Interviewer: The target is an OmpR/PhoB-type domain-containing protein from Xanthobacter, possibly just one domain of it: MATEVERLREENDLLRLRVEELEGLLLNADLPPSLGLSRTAGRVLSLLLARTIVTKEAVMTALYSIAVEDPPDDKIVAAFIFSLRRKLAPHGVAIHSKVGRGAPGYWITNEDKAKVRALS

The starting design is a 94-residue minibinder: PSALEAYKLLSKMKILILLMIADLAAQPEPNDDMYDVLTDMVIAVEDMMDNGVSDEGKARLSSLADQLGDEFGDQFTDDMADDYARMRSLLAQL

Here is the predicted structure of the unmutated complex.
Amino acid sequence: MATEVERLREENDLLRLRVEELEGLLLNADLPPSLGLSRTAGRVLSLLLARTIVTKEAVMTALYSIAVEDPPDDKIVAAFIFSLRRKLAPHGVAIHSKVGRGAPGYWITNEDKAKVRALS
Amino acid sequence: PSALEAYKLLSKMKILILLMIADLAAQPEPNDDMYDVLTDMVIAVEDMMDNGVSDEGKARLSSLADQLGDEFGDQFTDDMADDYARMRSLLAQL
């Protein structure tokens, strides 16, 4: 039997999760709709556009922060990169990577970032 | 399930679908049609995470899951088959 405090805590938790999802939608609103990206892939692209280099750890932190008790294997980052490469390649935009032990992560050149922003 | 429980189920299903995409991406010649169905499933899950669970959203996701299994099930790796089965189990709880 839930108390009023327990009910309010559950509602607060849900509202916090929905705020995070709405923030992701705002990031996707700045991206061309023609890319057909999932919201989560859009968040990864926005991260790649904002930074010089994005590590797997940065992607996992951005998507699966402390709110996720049991985060997935970081191979899930490969799914997002695969998705983005498929959607961006027709526009001449490449995502570069160096993978393996000690790999620096993923990046888009400044020239290619300009191409993505020009699509908006 | 409660709104929070449903959101957690949707989040777990999204992770399983993304793991299937990761396994597909590791293949020498990833099947584009399978990728497209998996992507549509992620979008359907995200729509319900944004807007709440609905009969229409559940029907859409179920239809995509049926298509995935019917058209591409013979191409699943063992890991993909496991992820698919777990995703279907969570869908049934939704």

Where do they meet?

Designer: Two binder helices and their connecting loop cover target residues Pro72 to Lys87, where Ile76, Phe80 and Phe82 offer hydrophobic surface between the positive Lys75 and Arg86. They also reach the target's Gly36 to Thr40 and its N-terminal stretch. Every structure here is modelled, and every binding outcome is a prediction drawn from it, not a measurement.

Interviewer: Each mutant is compared with the parent, the best binder so far. What does A3Q+P30V do?

Designer: Ala3 in the first helix grazes target Leu14, and Pro30 in the loop rests on target Phe82. Predicted affinity is essentially unchanged, so the parent stays. Gln3 sits more fully against Leu14 and Val30 still meets Phe82, with no net benefit.

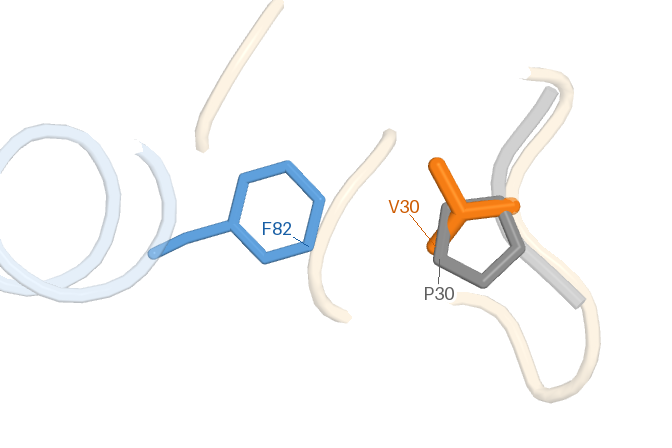
P30V beside target Phe82, with the old side chain gray, the new one orange and target residues blue. The close-ups each come from a single predicted structure, whose polar contacts are dashed; some don't hold up in repeat predictions, and the text doesn't count them.

Interviewer: What about L18M+A22E, in the first helix?

Designer: Leu18 lies against target Ile76 and Phe80, while Ala22 brushes target Lys75 and Ala79. Predicted affinity decreases, and the mutant has no reliable placement. Methionine may fit the hydrophobic patch less well, or glutamate may crowd its neighbours.

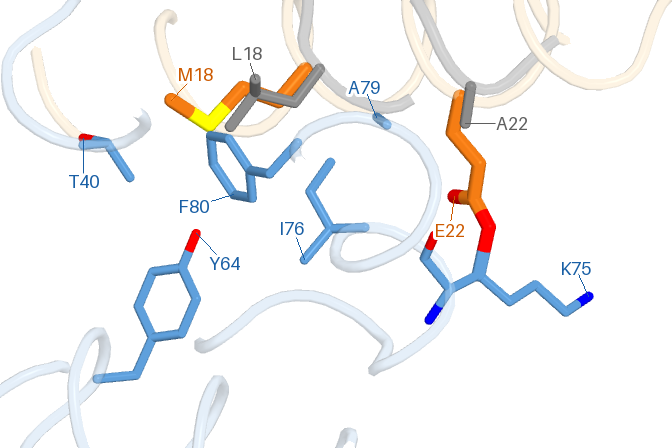
L18M+A22E among target Lys75, Ile76, Ala79 and Phe80.

Interviewer: And Y35G, in the second helix?

Designer: Tyr35 contacts target Phe82, Ser83 and Arg86, with a hydrogen bond to Ser83. Predicted affinity increases, making this the parent. Gly35 hardly reaches Arg86, but binder Leu19 gains contact with target Ile76. Perhaps the bulky ring, despite its contacts, keeps the binder from settling.

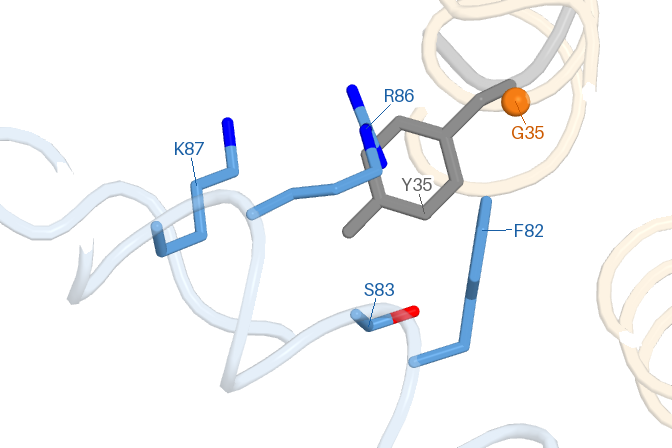
Y35G near target Phe82, Ser83 and Arg86.

Interviewer: How does L4K+L24E fare?

Designer: Both are in the first helix, Leu4 against target Glu10 and Asp13, and Leu24 against target Phe82. Predicted affinity decreases sharply, and no dependable complex emerges. Lysine should suit those acidic neighbours, so a charge beside Phe82 is the likelier problem, though the pair cannot establish that.

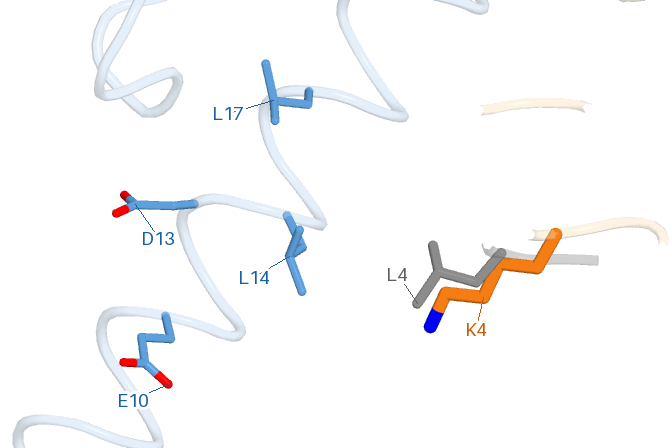
L4K with target Glu10, Asp13, Leu14 and Leu17.

Interviewer: What happens with A25L+D50N?

Designer: Ala25 in the first helix touches target Phe82. Asp50 in the second forms a salt bridge with target Arg39, lies near target Glu21 and hydrogen-bonds through its backbone to target Arg18. There is a large decrease in predicted affinity, and the binding position is uncertain. Leucine may be too big, or the lost charge may matter.

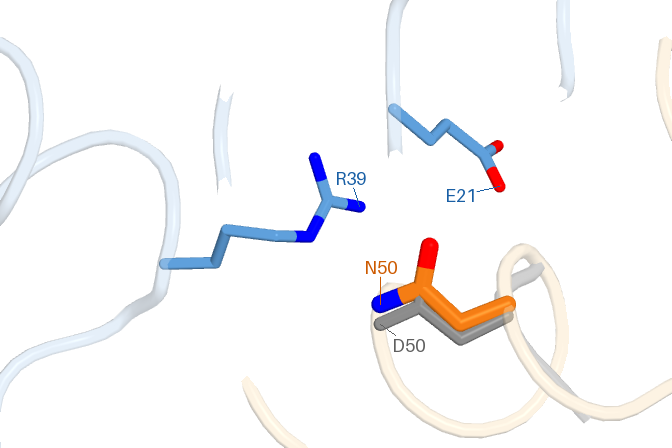
D50N, laid onto the parent's pose, near target Glu21 and Arg39.

Interviewer: And I15T+T39D?

Designer: Ile15 in the first helix rests against target Pro72, and Thr39 in the second just reaches target Ser83 and Arg86. Predicted affinity increases greatly, and both swaps join Y35G in the parent. Thr15 only skims Pro72, while Asp39 hydrogen-bonds to Ser83 and forms a salt bridge with Arg86. An acid plausibly suits this basic patch, although Thr15 may contribute too.

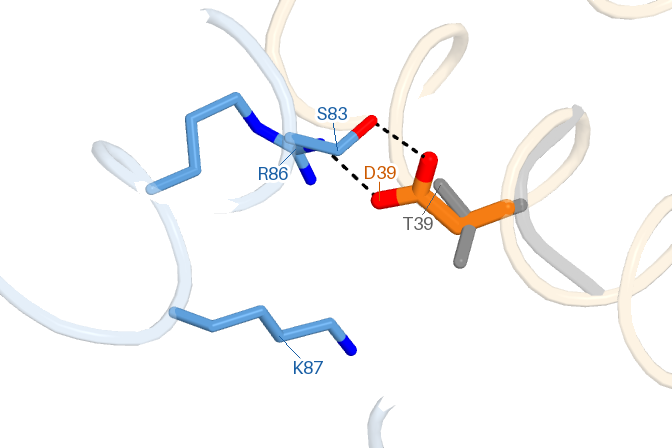
T39D facing target Ser83, Arg86 and Lys87.

Interviewer: What does D36A+D50E do in the second helix?

Designer: Asp36 pairs with target Arg86, and Asp50 with target Arg39. Predicted affinity holds about level, so neither swap is kept. Glu50 retains its bridge and reaches target Leu25. Ala36 cannot bridge to Arg86, and binder Asp32 trades its own bridge there for simple contact. Binder Asp39 may be enough to satisfy that arginine.

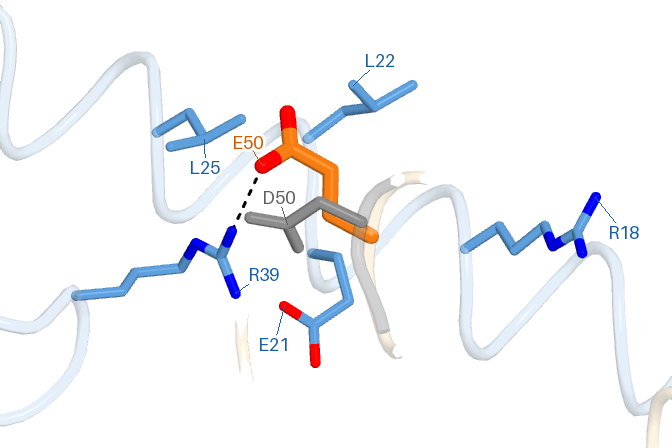
D50E among target Glu21, Leu25 and Arg39.

Interviewer: How about A22S+E46K?

Designer: Ala22 sits against target Lys75. Glu46 in the second helix lies along target Ser38 and Arg39, hydrogen-bonding to the backbone of Arg39 and Thr40 and to the Thr40 side chain. Predicted affinity decreases steeply, with no trustworthy pose to inspect. Lysine cannot accept those bonds and brings positive charge toward Arg39, a likely cause, though Ser22 could share the blame.

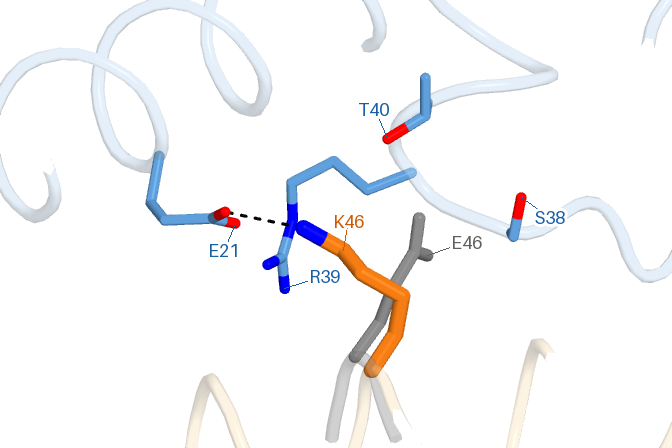
E46K beside target Ser38, Arg39 and Thr40.

Interviewer: And E46M+M49I?

Designer: Glu46 holds that same network, while Met49, a turn further along, lightly touches target Glu21 and Arg39. The decrease in predicted affinity is large. Met46 contacts Arg39 without any hydrogen bonds, and the backbone of Ile49 bonds to target Arg18. Both mutants lacking Glu46 suggest that its carboxylate matters, although neither changes it alone.

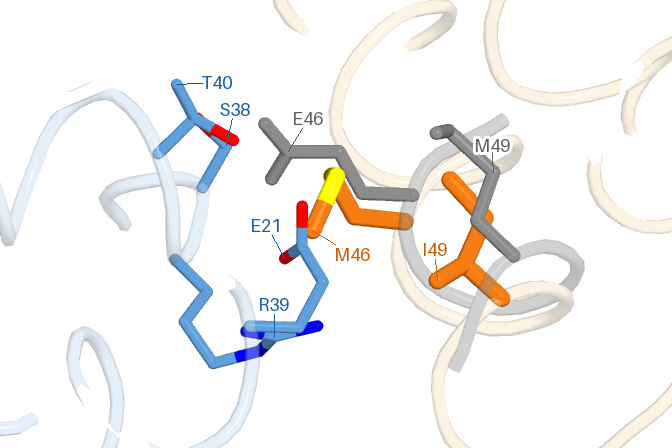
E46M+M49I with target Glu21, Ser38, Arg39 and Thr40.

Interviewer: What comes of D23E+I43L?

Designer: Asp23 in the first helix forms a salt bridge with target Lys75, and Ile43 in the second nestles against target Leu37 and Ser38. Predicted affinity decreases. Glu23 finds no lasting partner, and Leu43 keeps only Ser38. Both swaps preserve chemical character, so length or branching probably matters at one or both positions.

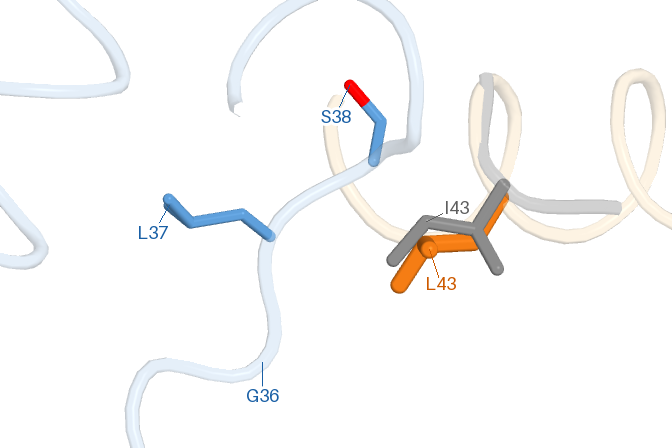
I43L next to target Gly36, Leu37 and Ser38.

Interviewer: What about A25K+D39M?

Designer: Ala25 meets target Phe82, and Asp39 links target Ser83 and Arg86. This pair decreases predicted affinity severely, leaving the bound arrangement unclear. Methionine cannot replace the aspartate's polar bonds, and lysine may crowd Phe82, so either could be responsible.

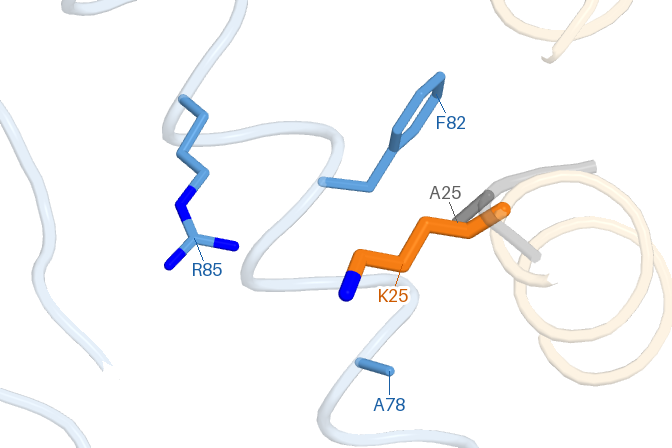
A25K near target Ala78, Phe82 and Arg85.

Interviewer: And D39S alone?

Designer: Asp39 has its hydrogen bond to target Ser83 and its bridge to target Arg86. With serine, predicted affinity decreases. Ser39 keeps the hydrogen bond but loses the bridge, which suggests that the negative charge itself is useful here.

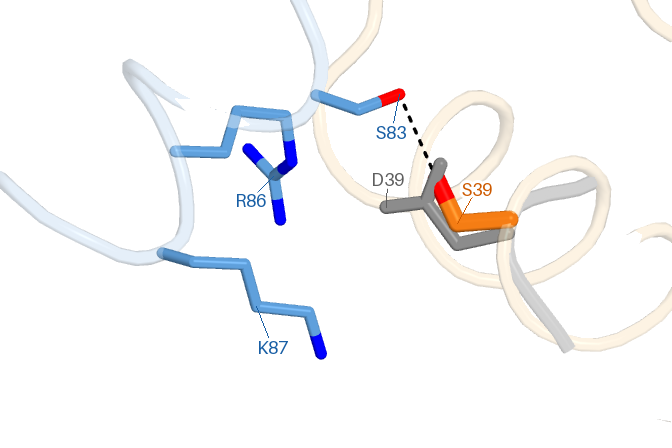
D39S with target Ser83, Arg86 and Lys87.

Interviewer: How does D50K compare?

Designer: Asp50 pairs with target Arg39 but sits near the like charge of target Glu21. Predicted affinity stays about the same, and the parent stands. Lys50 gives up the bridge, escapes the repulsion and touches target Leu25, effects that may cancel. This tolerance points toward Leu25 on the binder as the trouble in A25L+D50N.

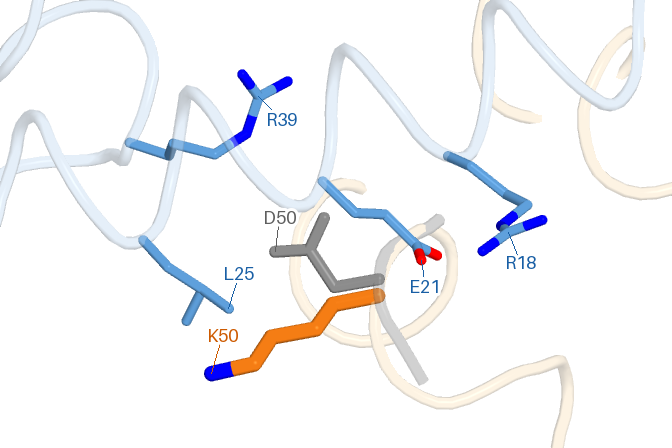
D50K among target Arg18, Glu21, Leu25 and Arg39.

Interviewer: What does L24K+V42L do?

Designer: Leu24 leans on target Phe82, and Val42 in the second helix on target Ser38. Predicted affinity decreases by a wide margin. Both new residues keep those partners, but binder Pro30 loses Phe82 and binder Asp32 loses its bridge to target Arg86. Either the charge or the added bulk may shift the region around the binder's loop.

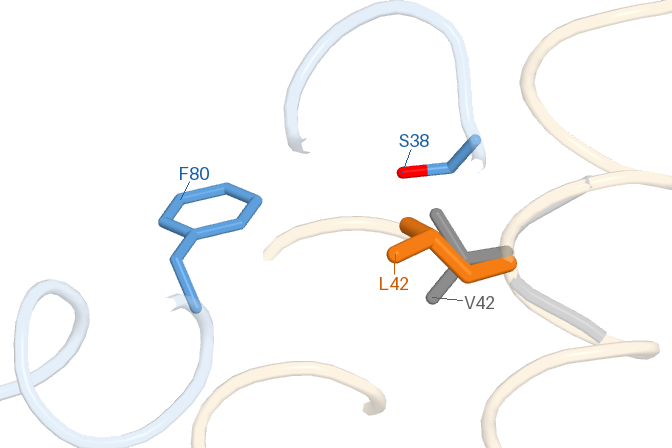
V42L beside target Ser38 and Phe80.

Interviewer: And L24F+A25M?

Designer: Leu24 and Ala25 both touch target Phe82. A large decrease in predicted affinity follows, and the binder cannot be placed with confidence. Both replacements are hydrophobic but bigger, so space around that ring seems limited.

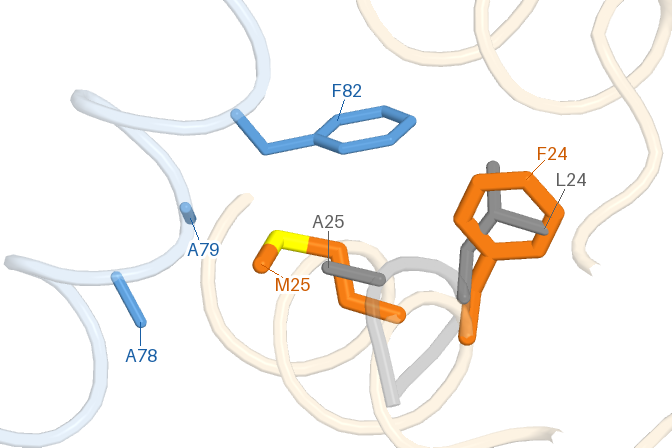
L24F+A25M near target Ala78, Ala79 and Phe82.

Interviewer: How about Y7R+A25G?

Designer: Tyr7 in the first helix lies against target Leu17, and Ala25 against target Phe82. Predicted affinity shows no real change, and the parent is retained. Arg7 keeps Leu17 and adds a salt bridge to target Glu21. Gly25 nearly loses Phe82, while binder Leu18 and Ala22 gain contact with target Ala79. A smaller residue at 25 appears tolerable, unless Arg7 masks a cost.

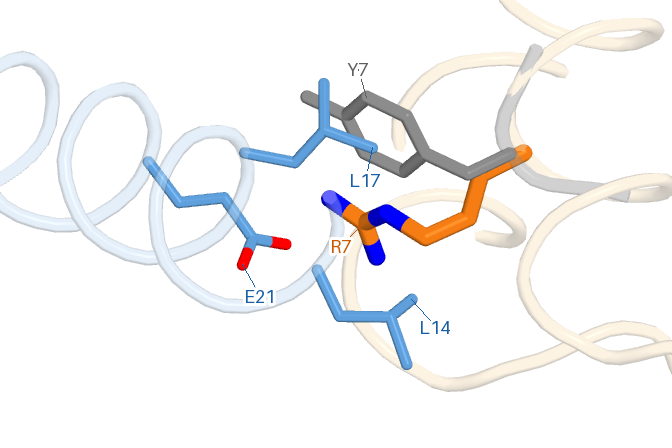
Y7R with target Leu14, Leu17 and Glu21.

Interviewer: What happens with L4E+L19Y?

Designer: In the first helix, Leu4 now contacts target Glu10 and Leu14, and Leu19 contacts target Lys75 and Ile76. Predicted affinity increases, and this mutant becomes the parent. Glu4 has no stable partner. Tyr19 keeps both of its neighbours, adds target Pro72 and Asp73, and hydrogen-bonds to the Asp73 backbone. Its ring and hydroxyl probably explain the gain, though neither swap appears alone.

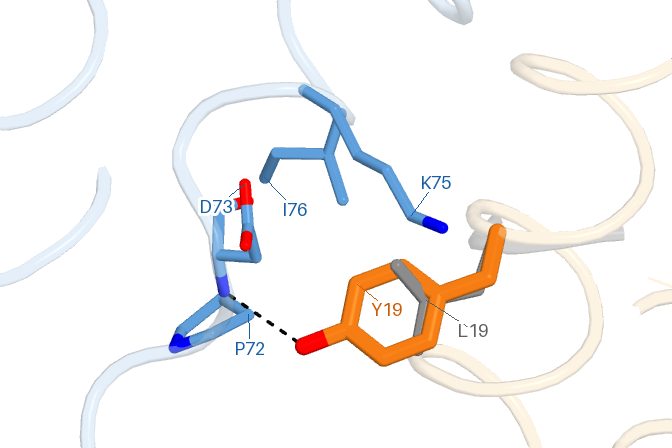
L19Y among target Pro72, Asp73, Lys75 and Ile76.

Interviewer: Which design ranks best overall?

Designer: The one carrying L4E+I15T+L19Y+Y35G+T39D, with a confidently modelled interface and predicted affinity far above the start: PSAEEAYKLLSKMKTLILYMIADLAAQPEPNDDMGDVLDDMVIAVEDMMDNGVSDEGKARLSSLADQLGDEFGDQFTDDMADDYARMRSLLAQL

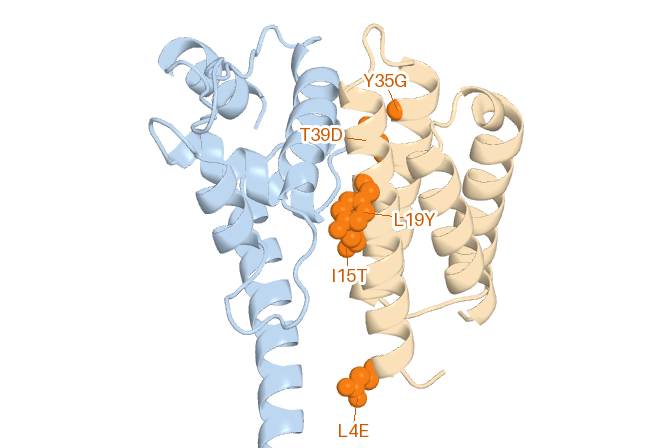
The whole final complex, with the target pale blue, the binder pale orange and side chains that differ from the start as orange spheres.

Interviewer: So what does this target want from a binder?

Designer: On the binder's first helix, the predictions favor a closely fitted, mostly hydrophobic face: Leu18 against target Ile76 and Phe80, Tyr19 reaching the target's Pro72 and Asp73 loop, and Leu24 with a small residue at 25 beside target Phe82. Binder Asp23 borders that face by pairing with target Lys75.

On the second helix, they favor glycine over tyrosine at 35, Ile43 against target Leu37 and Ser38, and well-placed acids: Asp39 for target Ser83 and Arg86, and Glu46 for the backbone of target Arg39 and Thr40. The salt bridges from binder positions 36 and 50 look dispensable.

The predictions disfavor charge or extra bulk at binder positions 24 and 25, and removal of the acids at 39 and 46. Much of this rests on paired swaps, so the clearest preferences are those at 35 and 39, where single swaps support them.